The target is a PAS domain S-box protein from Enterobacteriaceae.

Target sequence: MLDEMILLQLPDVLIVTDIQGKIIRWNEAATAFLGYSECDAKGHDLNLIIPPNLREAHWRGFHMAVTSGAMSHERAPVLTGMLHQEGQRVFAHLSFGLIKDKHDVVCAVVAVARPEQPRLT

Starting binder: NEEREILADLMYLLRNGVPLSEEEMEEMREIVRDLEENDSKYAFLDGEEREIYLKMLKKYIEEYEQ

Structure prediction before any mutation:
């Protein structure tokens, strides 16, 4: 189906979780940026790619957003460091979004990231 | 690169609504001063990006100190 190929082949990183924070979509750009294959990433929570010192903050914000139905800051991308499968920090401009069903209830969380290109000089 | 990691981590705490420690607040104030002075260690930010982050950090500090 073309829809699945679009999601897999988007040029930006696309990661989708359920409302518990378990990964349910992981595209090709996510693999290129973070190393994990789709098979290895699906079913894990986002701790897979969040530095240990940031995990408590992440889950506090995640659960607040899911419960309230609103993000504390909008969809603006912000410089964010993540953990590559090989252990190094990799940086991208990351935004979050909430996916709501027909009843306006949060049913998934989407993360979109554009890997940062190093500036010369 | 250490500065990139420090800035990114602080921004992550802010976007998730986590209260910062005294140490983290002091670090944030130092970053604001360095950004205002256009310190070369933040050269990885272009001018537009620097202004955006400076505005965000200053707003947080003002709200915290009230």
């Amino acid at each position: 189906m073309l829809d699945e190929m679009i999601l897999l082949q988007l040029p930006d990183v696309l990661i989708v979780t359920d409302i518990q924070g378990k990964i349910i979509r992981w595209n090709e750009a996510a693999t290129a940026f973070l190393g994990y294959s789709e098979c290895d990433a699906k079913g894990h929570d986002l701790n897979l790619i969040i530095p240990p010192n940031l995990r408590e903050a992440h889950w506090r914000g995640f659960h607040m957003a899911v419960t309230s139905g609103a993000m504390s800051h909008e969809r603006a991308p912000v410089l964010t460091g993540m953990l590559h499968q090989e252990g190094q920090r990799v940086f991208a401009h990351l935004s979050f979004g909430l996916i709501k069903d027909k009843h306006d209830v949060v049913c998934a969380v989407v993360a979109v990231a554009r890997p940062e290109q190093p500036r010369l000089t | 690169n250490e500065e990139r990691e420090i800035l990114a981590d602080l921004m992550y705490l802010l976007r998730n609504g986590v209260p910062l420690s005294e140490e983290e607040m002091e670090e944030m104030r130092e970053i604001v001063r360095d950004l205002e002075e256009n310190d070369s260690k933040y050269a990885f930010l272009d001018g537009e990006e620097r202004e955006i982050y400076l505005k965000m950090l200053k707003k947080y500090i003002e709200e915290y100190e009230q």

All structures and effects described here are model predictions, and none has been measured.

Trial 1. What does A8N + R15Y do in the binder's first helix?

Result: The design is predicted to bind far worse, with no reliable placement on the target. In the parent, the starting design, A8 nestles against target L79, T80 and F91, while R15 touches target V78 and hydrogen-bonds to S72 and the L94 backbone. Either a larger, polar residue at 8 or a rigid ring at 15 could disrupt this fit.

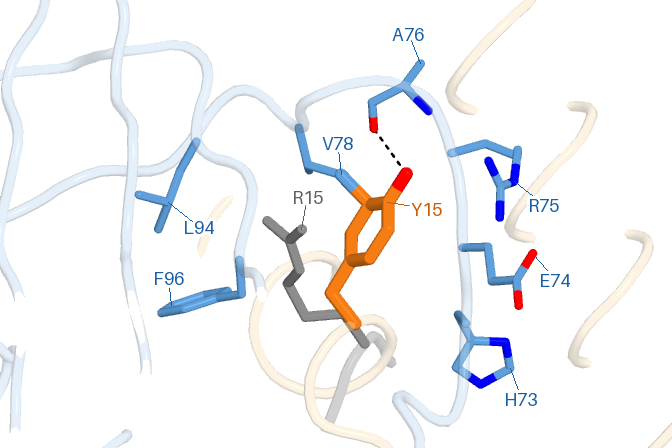
R15Y near target V78, L94 and F96, with the old side chain gray, the new one orange and target residues blue. Throughout, dashed lines are the polar contacts of just the one model drawn; only those that persist from model to model count as bonds in the text.

Trial 2. How does R15F + Y53K fare?

Result: The pair is computed to be very unfavorable, again leaving the binding mode uncertain. Phenylalanine lacks R15's hydrogen-bonding side chain. Lysine removes the third helix's Y53 ring, which lies on target V78 and L79 and bonds to the L79 backbone. Either loss could be responsible.

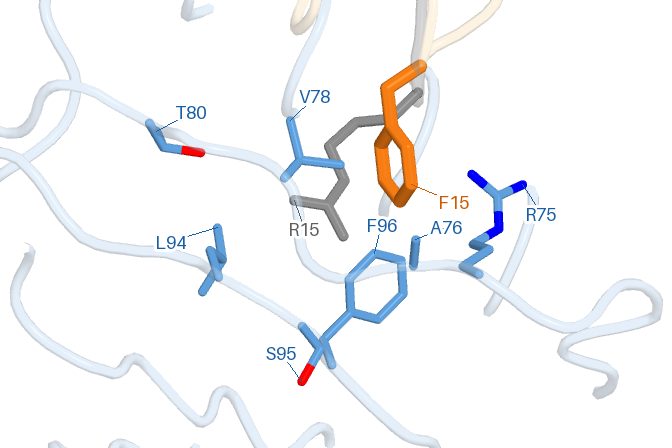
R15F near target V78, T80 and L94.

Trial 3. What happens with E5R + M11L in the first helix?

Result: This design is predicted to bind better and becomes the parent. L11 keeps methionine's contact with target V78, perhaps more economically, being less flexible. R5 gives up a salt bridge to target R89 and contact with F91, and rests against R89 despite their like charges. The contacts do not explain the gain.

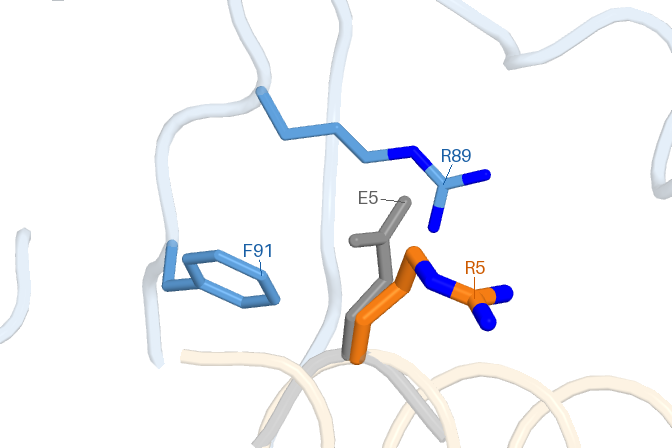
E5R beside target R89 and F91.

Trial 4. What is the effect of R15K + F44H?

Result: These changes are expected to hurt. K15 keeps the hydrogen bond to the target's L94 backbone but moves from V78 to H73. Binder loop position 44 only grazes target L79 and E116 with either ring. Losing the V78 contact or making 44 more polar may be the cost.

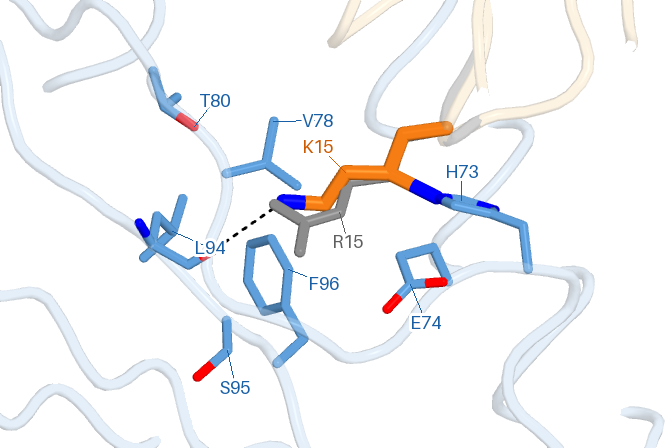
R15K near target H73, V78 and L94.

Trial 5. How does D9N + E49F affect the interface?

Result: Binding is predicted to be worse. N9, in the first helix, still touches target L54 but loses the salt bridge to R89 and hydrogen bond to N53. F49, in the third, trades a hydrogen bond to target H93 for packing on P77 and H93. New packing, here and elsewhere, apparently cannot repay the lost polar bonds.

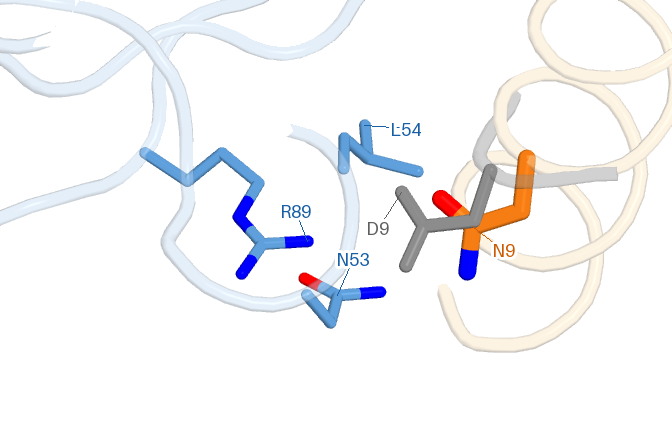
D9N beside target N53, L54 and R89.

Trial 6. What about R15Q + E51K?

Result: The pair is predicted to be harmless but no improvement, so the parent stays. Q15 loses the bond to the target's L94 backbone, keeps V78 and adds H73. Binder position 51, in the third helix, has no lasting target contact either way. Position 15 evidently need not be charged.

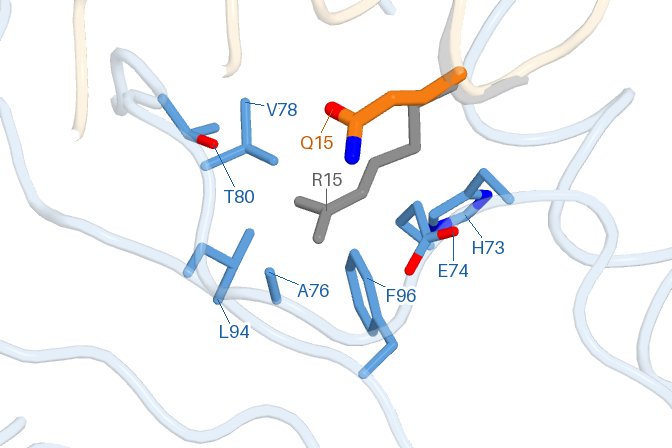
Target H73, V78 and L94 around R15Q.

Trial 7. What follows from L14I + V18A, at the end of the first helix and in the next loop?

Result: The changes are computed to be favorable and are carried forward. Position 14 makes no persistent target contact before or after. A18 touches target A57 as valine did, and binder L13 now reaches target L54. A smaller residue at 18 may let the helix settle closer, though neither change is tested alone.

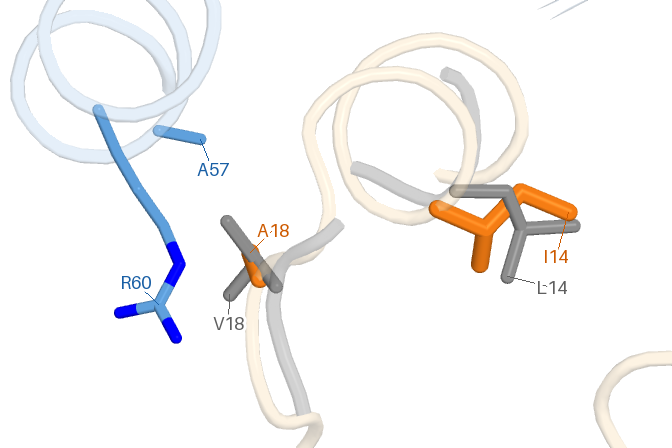
V18A and L14I, with target A57 and R60.

Trial 8. How does the binder respond to L11F + P19L?

Result: It is predicted to bind much worse. F11 still meets target V78, but loop position 19 loses its faint touch on target R60, and binder A18 leaves target A57. The bulky ring may push the helix away, or the loop may need proline's rigidity.

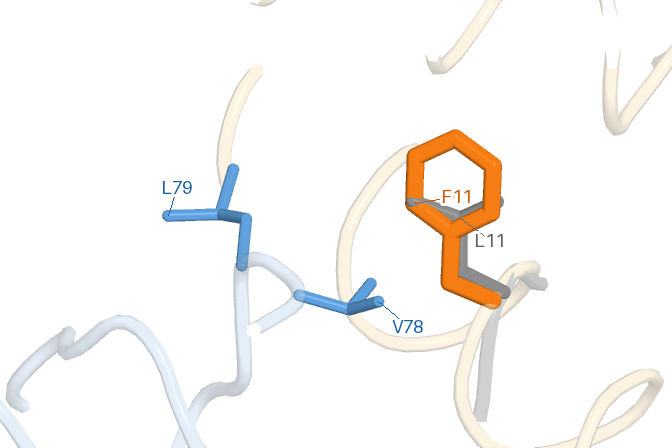
L11F beside target V78 and L79.

Trial 9. What does L7R + Y12T do in the first helix?

Result: The pair is predicted to be very harmful, and the model finds no convincing complex. L7 has no consistent target contact, whereas Y12 packs against target L54, H58 and T80 and hydrogen-bonds to H58. Threonine is too short to replace that ring, making Y12T the likelier cause.

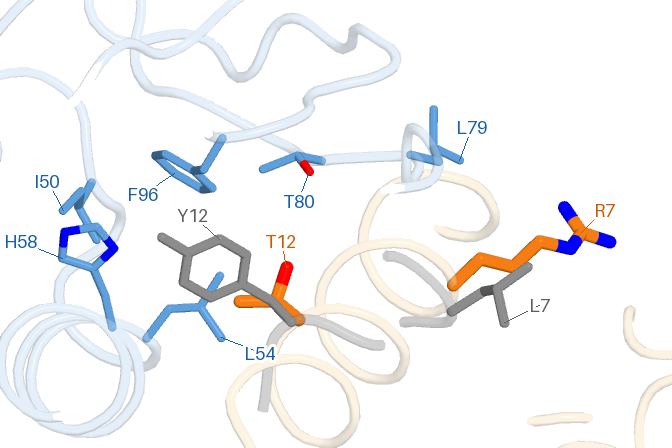
Y12T and L7R, with target L54, H58, L79 and T80.

Trial 10. What happens with R4E + N16L, at opposite ends of the first helix?

Result: This is expected to hurt badly. E4 retains target F91 and adds L79, but replaces the salt bridge to E116 with a like-charge encounter. L16 shifts from target A57 and G61 to H58. Charge repulsion and a poorer fit at 16 are both plausible causes.

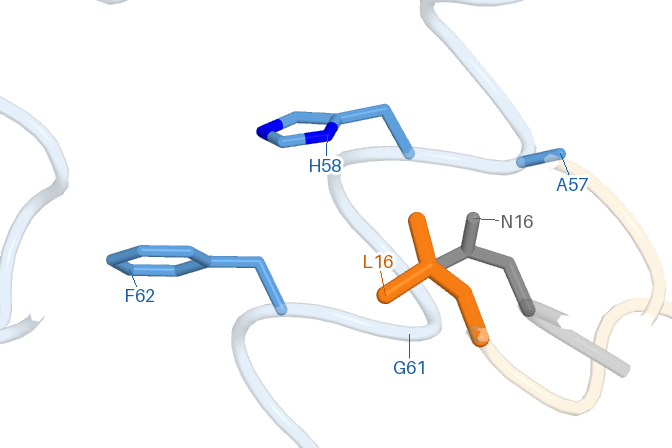
N16L near target A57, H58 and G61.

Trial 11. How does A8V + D46N fare?

Result: The design is predicted to bind worse. V8 meets the same target residues as alanine, L79, T80 and F91, but its branched side chain may crowd them and suits a helix less well. Binder loop position 46 loses only a marginal contact with target R119.

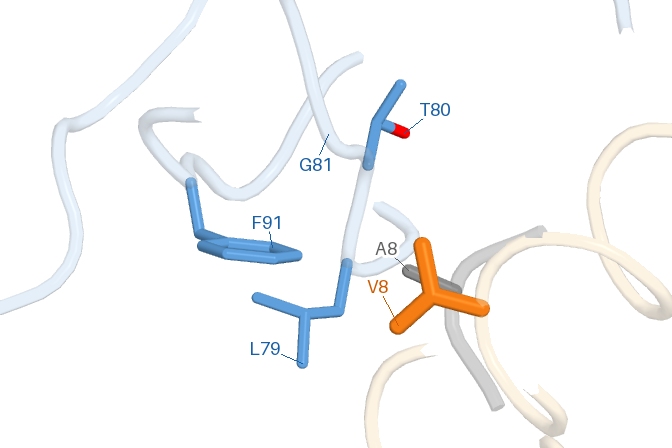
A8V against target L79, T80 and F91.

Trial 12. What is the effect of L11M + A18N?

Result: The combination is computed to be unfavorable. M11 still touches target V78, and N18 still touches A57, so the contacts offer little explanation. The outcome fits a preference for leucine at 11, a small residue at 18, or both.

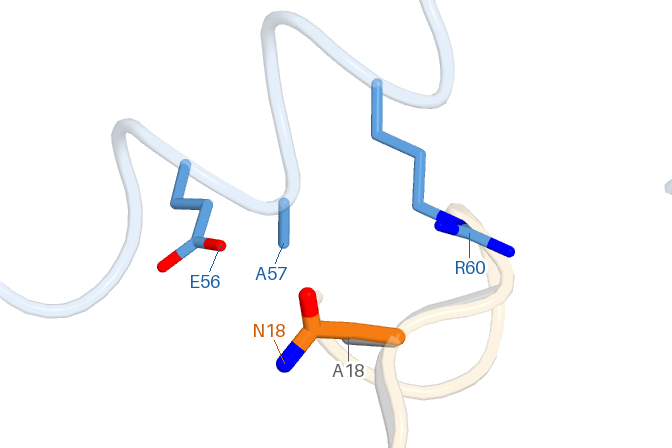
A18N near target E56, A57 and R60.

Trial 13. What does R4K + I52R bring?

Result: These changes are expected to help, and the design becomes the parent. K4 preserves arginine's packing on target F91 and salt bridge to E116. In the third helix, I52 has no regular target contact, but R52 hydrogen-bonds to the target's P77 backbone. Binder F44 also settles onto target L79. The added contacts may account for the gain.

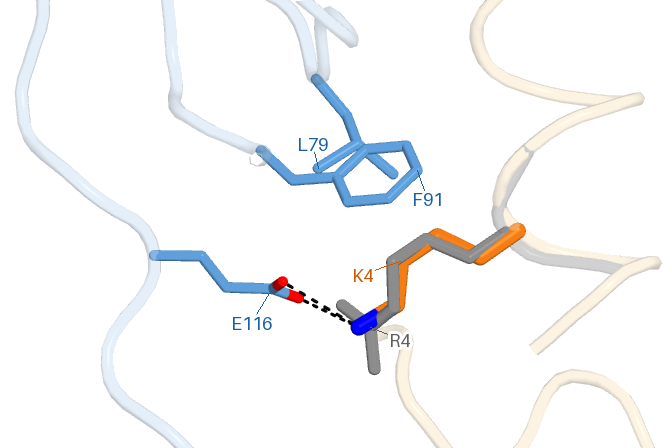
R4K near target L79, F91 and E116.

Trial 14. What about E49N + M56A in the third helix?

Result: Predicted binding is about the same, and the parent is retained. N49 loses the hydrogen bond to target H93, and A56 loses a glancing contact with E74. Binder F44 leaves target L79, while R52 gains a salt bridge to target E74, which may compensate. The H93 bond appears dispensable here, hinting that D9N contributed to the loss in trial 5.

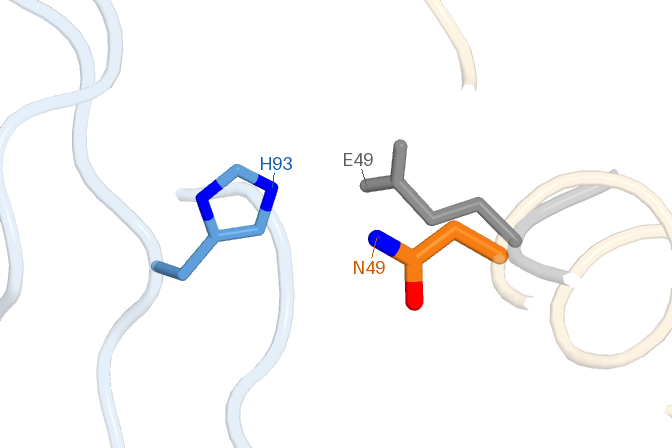
E49N beside target H93.

Trial 15. How does A8V + F44L affect the design?

Result: The pair is predicted to be harmful. V8 again keeps alanine's neighbors, while L44 loses target L79 and binder K4 no longer packs against target E116. Two setbacks with A8V suggest a tight site, although the missing ring at 44 may add to this one.

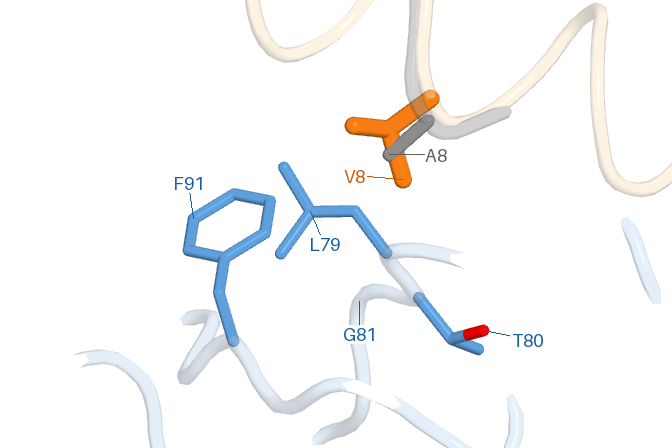
Target L79, T80 and F91 around A8V.

Trial 16. What follows from N16I + F44Q?

Result: The changes are computed to be strongly unfavorable. I16 keeps target A57 but swaps G61 for H58, and Q44 leaves L79. Binder R15 exchanges its hydrogen bond to target T80 for one to the A76 backbone. Both leucine and isoleucine at 16 lose G61, suggesting that branched hydrophobic residues fit poorly, though neither is tested alone.

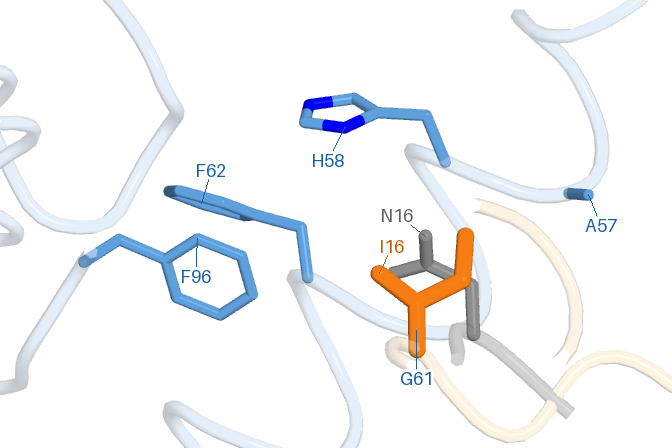
N16I near target A57, H58 and G61.

Trial 17. What happens with R5E + R15Q?

Result: The pair is predicted to be neutral, leaving the parent in place. E5 restores the salt bridge to target R89 and contact with F91. Q15 keeps target V78 and trades the T80 hydrogen bond for a backbone bond with H73. Unless the effects cancel, charge at 5 matters little, which points to M11L as the useful change in trial 3.

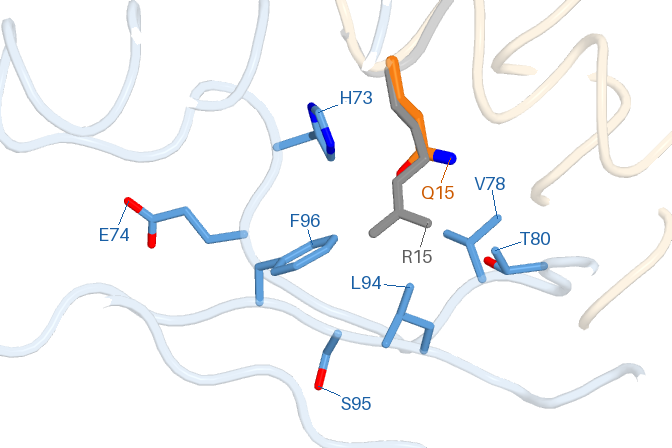
R15Q near target H73, V78 and T80.

The best design comes from trial 13 and carries R4K + E5R + M11L + L14I + V18A + I52R. It is predicted to bind far better than the start, with a confidently modelled interface.

Final binder: NEEKRILADLLYLIRNGAPLSEEEMEEMREIVRDLEENDSKYAFLDGEERERYLKMLKKYIEEYEQ

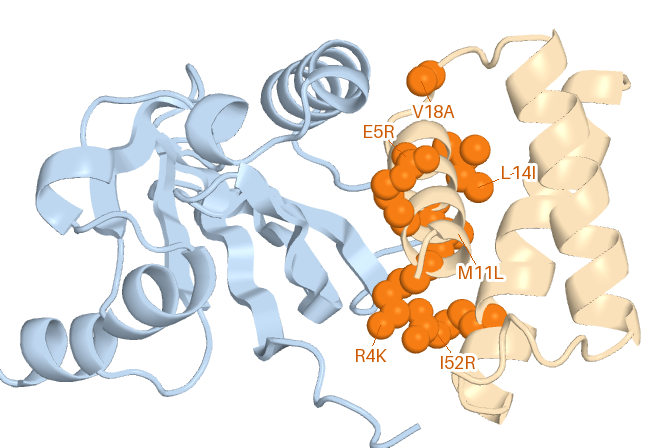
The final complex, with the target pale blue, the binder pale orange and side chains that differ from the start as orange spheres.

Because changes come in pairs, preferences at single positions are inferences. The predictions favor a first helix with small A8 against target L79, T80 and F91, leucine at 11 on V78, and the Y12 ring against L54, H58 and T80. Around this core, they favor a positive residue at binder position 4 for target E116, aspartate at 9 for N53 and R89, and arginine or glutamine at 15 beside V78. Asparagine at 16 and alanine at 18 suit the surface around target A57.

Further along the binder, the predictions favor F44 and Y53 against target L79, and R52 reaching the P77 backbone. Positions 5, 49, 51 and 56 appear more tolerant. The changes to avoid are larger residues at 8, aromatic rings at 11 or 15, a negative charge at 4, branched hydrophobic residues at 16, and removal of P19 or the rings at 12, 44 and 53.